The starting design is an 87-residue minibinder that rests two helices against a Streptomyces protein of the 4'-phosphopantetheinyl transferase superfamily.

Target sequence, possibly a single domain: MLSVPEPAAPAAQAFWCERVTFRTIEADEIAEVRRSSTPRPADAIRQIRVDVRSLAPELPPLERHRALSWVDGGGCIGALGALHRGEPCGFSLSHRGTWIEWTVRPYAAIHVGGRTRLPVLGGGVGTAPVVACTRDHA

Starting binder: MTESEKVQKLALAFGNAQRADVKERTLYQLYDVLEDPEDKAELSGLIGKFAEAEAGSLSFIRALKQIVKFLVKVYPRLVREEKAAAQ

Co-folded model of the target and the binder:
């Protein structure tokens, strides 16, 4: 309804999703980064589940067991629980000599009224350090 | 359970844990189930690096990588040794 430039609405919680592929297990060199945002924690977890399940047939036995335990066992449920508590979550696998790190971080998103949404400096993602794309959780 | 089965179970628990303190506790359990003194010694060093690393830091990611690399090396070896012993 609003077309007027109004003050920023109260922050809404959203989830910043990253998948980082390190070129090798031994090196810090990053080969790929994929990023997205979603207002729903279940969507964030679903993205990881889809990725991990697609990789599972190519994994050696231990990594495949780890992947399937996370997707089908209890790992992703624990991760979803963390997001509902406002805590970050993540998962990691070695695949074909690379290291893949998925992380999800809750953050406060600024929602501007009307049809256009503008992020507010300091209220969105990007407050993480330079290696923000490489996370496991505390 | 065989040694390899215990290692697999704890590797799954390590990967599924979200908190660093829970991951660390799982590594101590892994130390307890490993039988080979050289494996125990190697893991002990890795636990030290993991415990010293700040969560979310590059050092923490490096420690994670090294722990998984250790498990990927040790697990198949244990499976082979157990098969050989069963003959």
């Amino acid at each position: 309804m609003l077309s007027v430039p109004e003050p920023a609405a109260p922050a809404a919680q959203a989830f910043w999703c990253e998948r980082v592929t390190f070129r090798t297990i031994e090196a810090d060199e990053i080969a790929e980064v994929r990023r997205s945002s979603t207002p729903r924690p279940a969507d964030a977890i679903r993205q990881i589940r889809v990725d991990v399940r697609s990789l599972a047939p190519e994994l050696p036995p231990l990594e495949r067991h780890r992947a399937l335990s996370w997707v089908d066992g209890g790992g992703c449920i624990g991760a979803l629980g963390a997001l509902h508590r406002g805590e970050p979550c993540g998962f990691s696998l070695s695949h074909r000599g690379t290291w893949i790190e998925w992380t999800v971080r809750p953050y406060a998103a600024i929602h501007v009224g009307g049809r256009t949404r503008l992020p507010v400096l300091g209220g969105g993602v990007g407050t993480a350090p330079v290696v923000a794309c490489t996370r496991d959780h505390a | 359970m065989t040694e390899s089965e215990k290692v697999q179970k704890l590797a799954l628990a390590f990967g599924n844990a979200q908190r660093a303190d829970v991951k660390e506790r799982t590594l101590y359990q892994l130390y307890d189930v490993l039988e080979d003194p050289e494996d125990k010694a190697e893991l002990s060093g890795l636990i030290g690096k993991f415990a010293e690393a700040e969560a979310g830091s590059l050092s923490f990611i490096r420690a994670l990588k090294q722990i998984v690399k250790f498990l990927v090396k040790v697990y198949p070896r244990l499976v082979r040794e157990e098969k050989a012993a069963a003959q």

Binder helix 1 lies along the target's Leu62, His65, Arg66 and Ser69. Helix 4 covers the target's Phe22 and Trp99 and forms salt bridges with its Glu26 and Asp28. All structures and binding outcomes are computed, with no measurement to confirm them. Each candidate is built on the best design so far, called the reference.

## Position 61

Lysine goes in place of Ile61, which sits on helix 4 against the target's Phe22. The variant is predicted to lose much of its affinity. The binder shifts, and the lysine only grazes the target's Glu101. A charge probably suits this aromatic patch poorly.

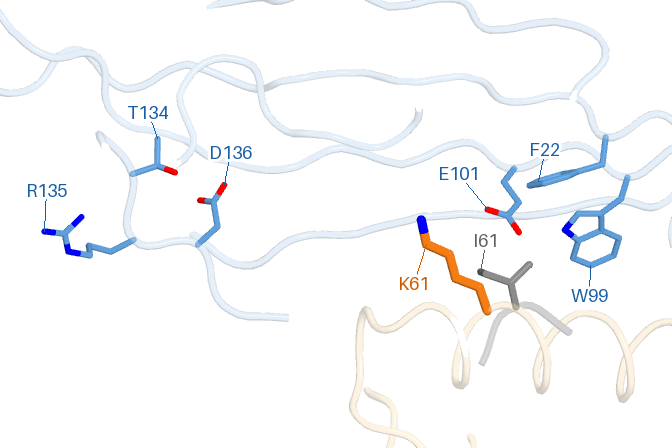
Lysine (orange) in place of Ile61 (gray), with target residues including Phe22 and Glu101 in blue. These views use one predicted model apiece and draw its polar contacts as dashes; some don't hold up in repeat predictions, and the text doesn't count them.

## Position 18

Lysine goes in place of Gln18, a loop residue that touches the target's Ala79 and Cys89 and hydrogen-bonds to its Gly90 backbone. The change produces a large loss in predicted binding. No reliable placement emerges, so a poor fit for the long, charged chain is only a guess.

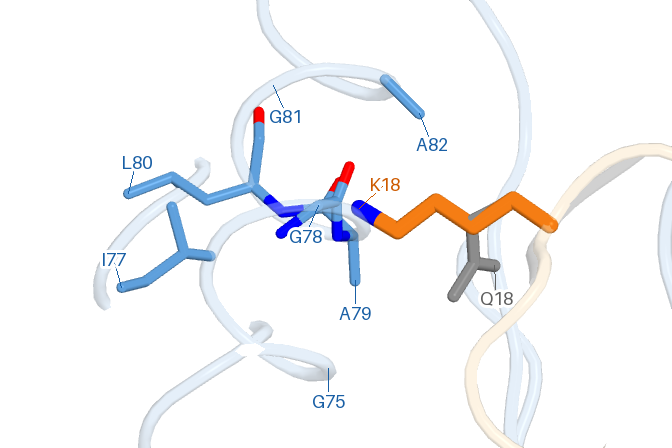
Lysine in place of Gln18, overlaid on the reference pose, with the target's Gly75, Ala79 and Ala82.

## Positions 58 and 68

Helix 4 takes arginine in place of Leu58 and tyrosine in place of Val68, which touch the target's Asp28 and Trp99 respectively. This candidate is expected to bind far more weakly than the reference. Its position on the target is uncertain, and neither change can be blamed alone.

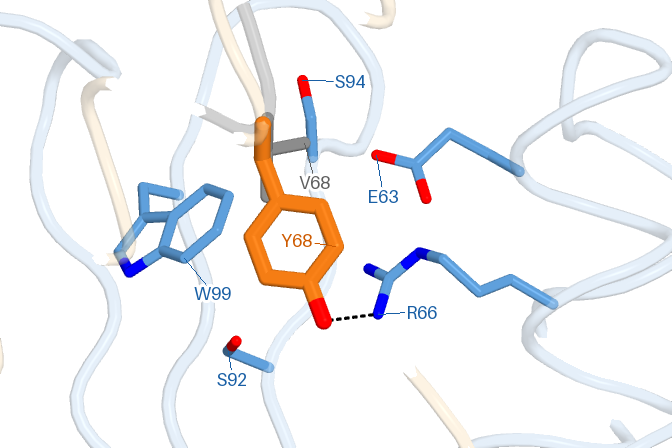
Tyrosine in place of Val68, with the target's Glu63, Ser94 and Trp99.

## Positions 65 and 69

Helix 4 takes leucine in place of Lys65 and tyrosine in place of Lys69. Lys65 lies against the target's Phe22, Ile25 and Trp99 and hydrogen-bonds to its Ala27 backbone, while Lys69 pairs with its Glu26. Predicted affinity falls sharply. There is no dependable model of the complex, but removing both amines plausibly sacrifices the hold on this acidic loop.

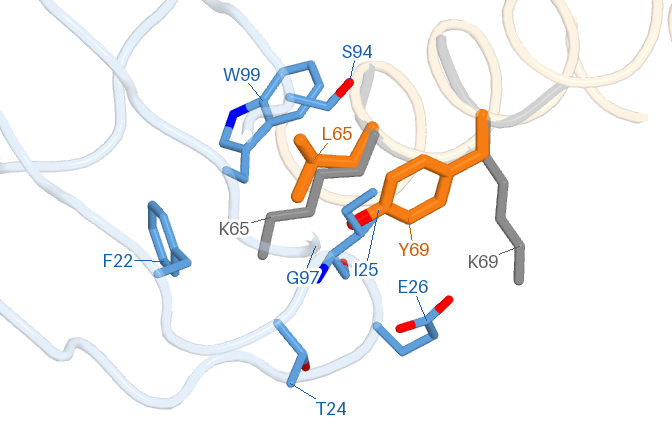
Leucine and tyrosine in place of Lys65 and Lys69, overlaid on the reference pose, with the target's Ile25, Glu26 and Trp99.

## Position 12

Isoleucine goes in place of Leu12, which meets the target's His65, Arg66 and Ser69 from helix 1. The change produces a gain in computed binding and is carried forward. Isoleucine keeps the same partners. Elsewhere, binder Leu64 and Tyr75 reach the target's Trp99 and His65 respectively, and binder Asn16 loses its hydrogen bond to Ser69. The different branching may subtly reseat the helices.

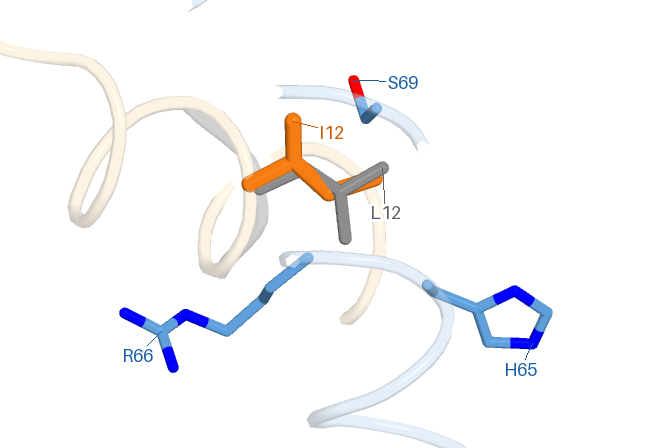
Isoleucine in place of Leu12, with the target's His65, Arg66 and Ser69.

## Position 60

Asparagine goes in place of Phe60, a helix 4 residue that brushes the target's Arg135. Binding is expected to be on par with the reference, which stays. Asparagine finds no lasting partner, suggesting that the ring adds little to the interface.

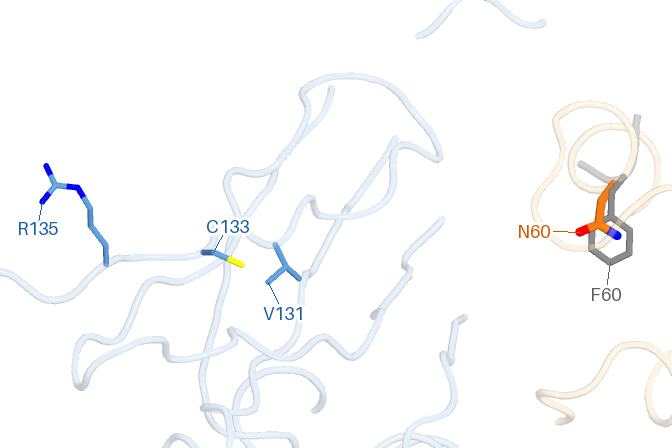
Asparagine in place of Phe60, with the target's Val131, Cys133 and Arg135.

## Positions 68 and 72

Helix 4 takes serine in place of Val68 and glutamine in place of Val72, which touch the target's Trp99 and Glu63 respectively. The variant is predicted to gain affinity and becomes the reference. Both positions keep their partners, but the binder shifts, losing the recent Leu64 and Tyr75 contacts and a hydrogen bond from Lys65 to the target's Ile25 backbone. Polar side chains may suit the surroundings of Glu63 better, though neither change is isolated.

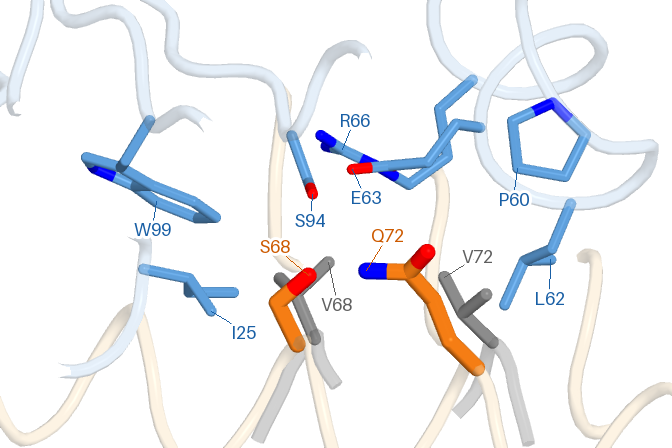
Serine and glutamine in place of Val68 and Val72, with the target's Glu63 and Trp99.

## Position 21

Proline goes in place of Asp21, on helix 2 and without a stable target contact. This produces no net change in modelled binding and is not kept. Proline only skims the target's Asp136, so the site appears peripheral.

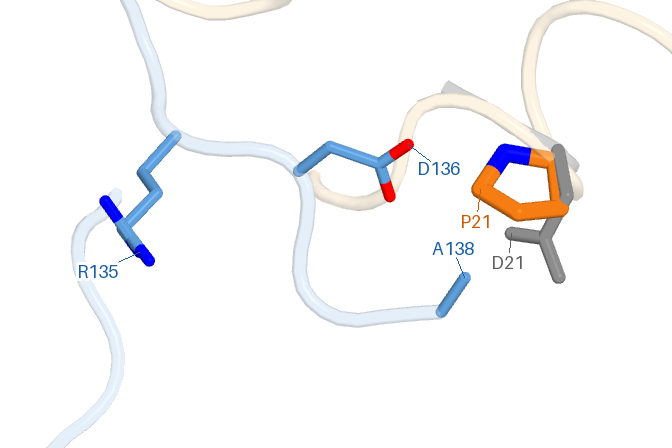
Proline in place of Asp21, with the target's Arg135 and Asp136.

## Position 58

Phenylalanine goes in place of Leu58, on helix 4 beside the target's Asp28. Predicted binding matches the reference, so leucine stays. The ring meets the same aspartate, apparently gaining nothing from its extra size.

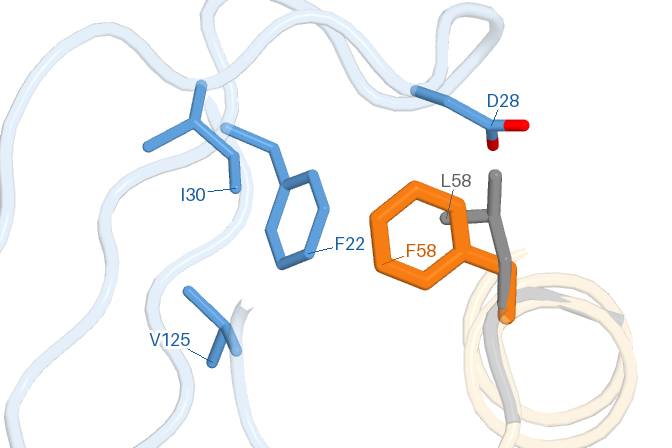
Phenylalanine in place of Leu58, with the target's Phe22 and Asp28.

## Positions 18 and 62

This candidate has histidine in place of Gln18 and valine in place of Arg62. The loop glutamine contacts the target's Cys89 and Gly90, and the helix 4 arginine pairs with its Asp28. The variant is predicted to lose affinity. Histidine touches the target's Ala82 instead and valine has no regular partner, although binder Phe60 reaches the target's Val131 and Cys133. The missing salt bridge is a plausible cause, but the two effects cannot be separated.

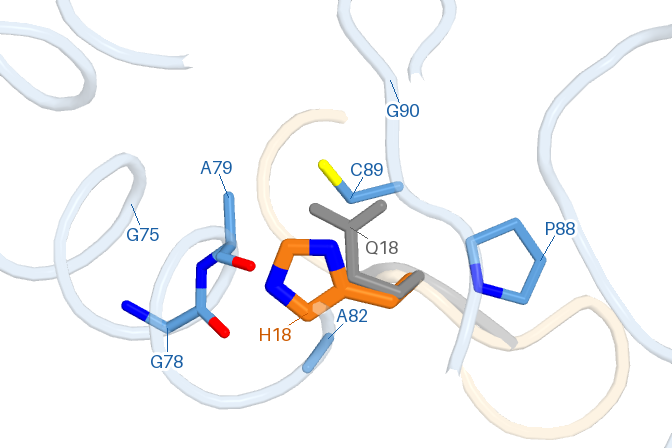
Histidine in place of Gln18, with the target's Ala82, Cys89 and Gly90.

## Positions 24 and 55

The binder takes glutamine in place of Glu24 on helix 2 and lysine in place of Ala55 in a loop, neither of which steadily touches the target. Together they leave computed binding unchanged and are not kept. The new residues also stay unengaged, which probably explains the result.

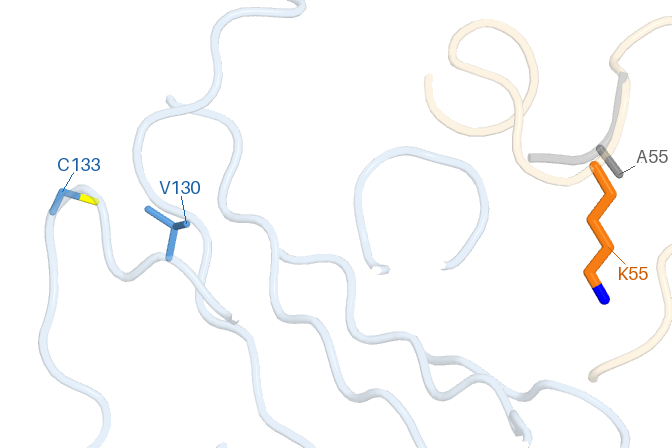
Lysine in place of Ala55, with the target's Val130 and Cys133.

## Positions 20 and 64

Leucine goes in place of Ala20 on helix 2, and phenylalanine in place of Leu64 on helix 4. Ala20 has no lasting contact, and Leu64 just reaches the target's Trp99 and Glu101. Binding is expected to be weaker than the reference. Leucine lies along the target's Cys133 to Arg135, with a backbone hydrogen bond to Thr134, while phenylalanine meets its Ser92, Trp99 and Val131. These added contacts do not explain the loss.

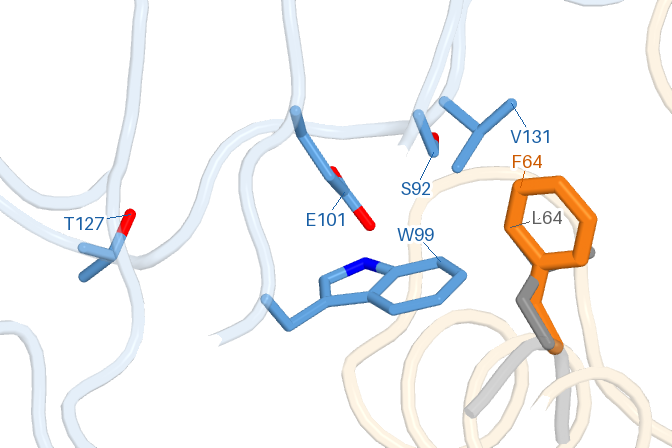
Phenylalanine in place of Leu64, with the target's Ser92, Trp99 and Val131.

## Position 64

Lysine goes in place of Leu64, again at the edge of the target's Trp99 and Glu101. The variant is predicted to gain affinity and becomes the reference. Lysine hydrogen-bonds to the target's Ser92 and forms a salt bridge with Glu101, while binder Leu58 gains contact with the target's Phe22. The amine likely satisfies polar groups that leucine cannot.

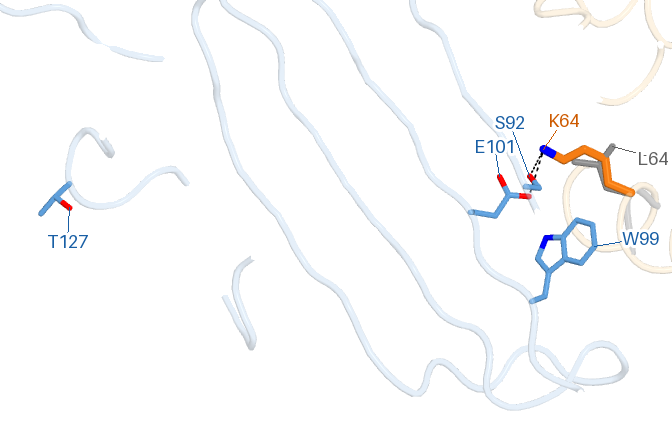
Lysine in place of Leu64, with the target's Ser92, Trp99 and Glu101.

## Position 11

Serine goes in place of Ala11, on helix 1 against the target's Leu62. Modelled binding shows no net change, and alanine stays. Serine seems small enough to keep the same fit, and binder Lys65 adds a hydrogen bond to the target's Thr24 backbone without evident benefit.

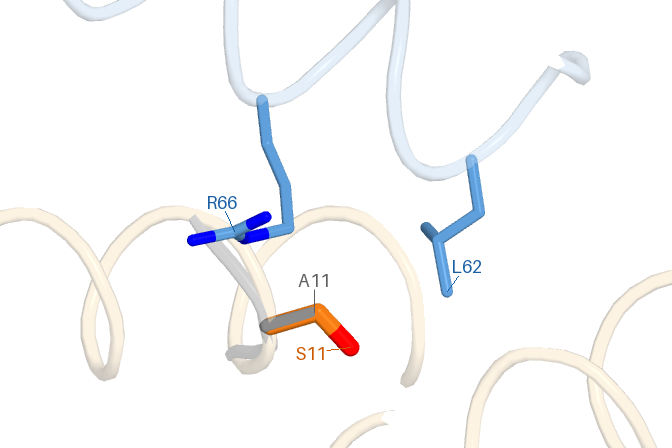
Serine in place of Ala11, with the target's Leu62 and Arg66.

## Position 68

Asparagine goes in place of Ser68, on helix 4 against the target's Trp99. The candidate is expected to bind about as well as the reference, so serine stays. Asparagine retains Trp99 and hydrogen-bonds to the target's Glu63 and Ser94, and nearby binder residues add contacts. The new bonds may only repay the cost of displacing water.

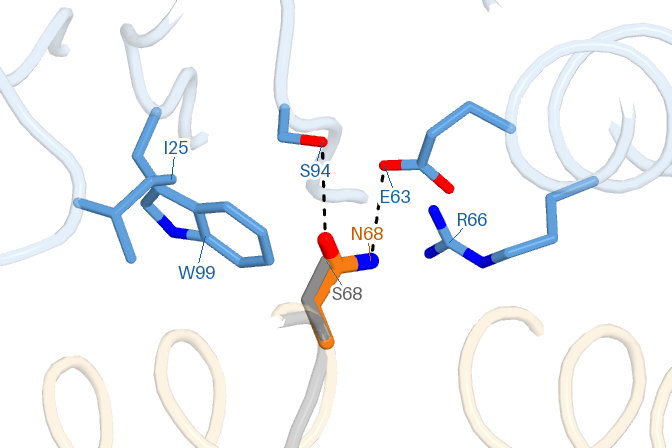
Asparagine in place of Ser68, with the target's Glu63, Ser94 and Trp99.

## Position 18 again

Serine goes in place of Gln18, the loop's link to the target's Cys89 and Gly90. The variant is predicted to keep the reference's affinity and is not adopted. Serine makes only glancing contacts, so the hydrogen bond to Gly90 appears dispensable. Size or charge may instead account for the lysine result.

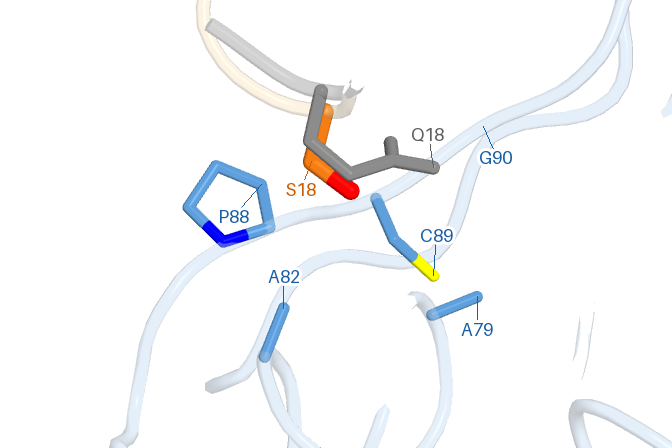
Serine in place of Gln18, with the target's Ala79, Cys89 and Gly90.

## Position 16

Leucine goes in place of Asn16, on helix 1 against the target's Gly75. The change produces a loss in predicted binding. Leucine touches the target's Ser69 and Trp70 as well as Gly75, but binder Ile12 loses Ser69. The bulkier side chain may disturb its neighbour's fit.

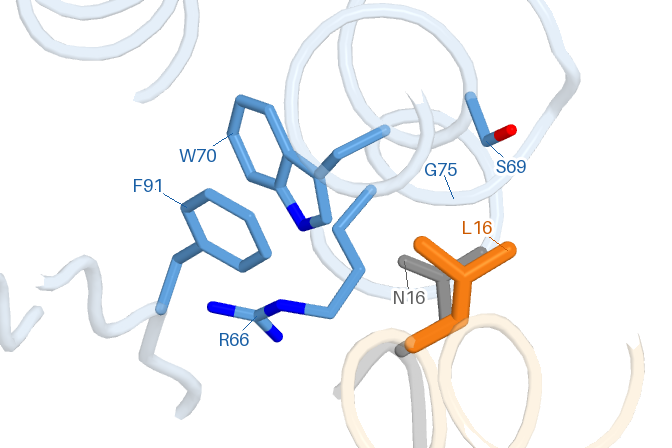
Leucine in place of Asn16, with the target's Ser69, Trp70 and Gly75.

## The best design

The best design has isoleucine in place of Leu12, lysine in place of Leu64, serine in place of Val68 and glutamine in place of Val72. It is predicted to bind far better than the start, with a confidently modelled interface.

Its sequence: MTESEKVQKLAIAFGNAQRADVKERTLYQLYDVLEDPEDKAELSGLIGKFAEAEAGSLSFIRAKKQISKFLQKVYPRLVREEKAAAQ

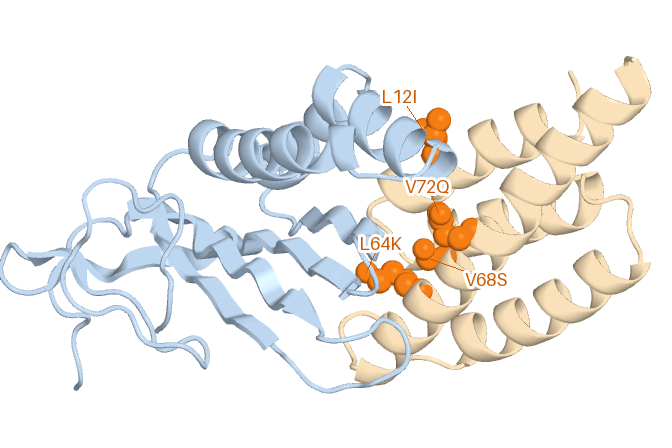
The final complex, with the target pale blue, the binder pale orange and the changed side chains as orange spheres.

## What the target wants

The predictions favor a binder whose helix 4 surrounds a hydrophobic Ile61 with positive charge. Ile61 and Lys65 cover the target's Phe22, while Arg62, Lys64 and Lys69 pair with its Asp28, Glu101 and Glu26 respectively. Of these salt bridges, only that of Lys64 is tested alone. Further along, a small polar residue at 68 together with glutamine at 72 is preferred to two valines. On helix 1, the favored residues are isoleucine at 12 and asparagine at 16, with alanine or serine at 11.

The predictions disfavor lysine at binder positions 18 or 61 and leucine at 16. Aromatics at 64 or 68 and removal of the charges at 62, 65 and 69 also fare poorly, though each appears only in a paired change. The neutral changes at 21, 24, 55 and 60 suggest little to gain at the periphery, and added contacts alone do not ensure stronger predicted binding.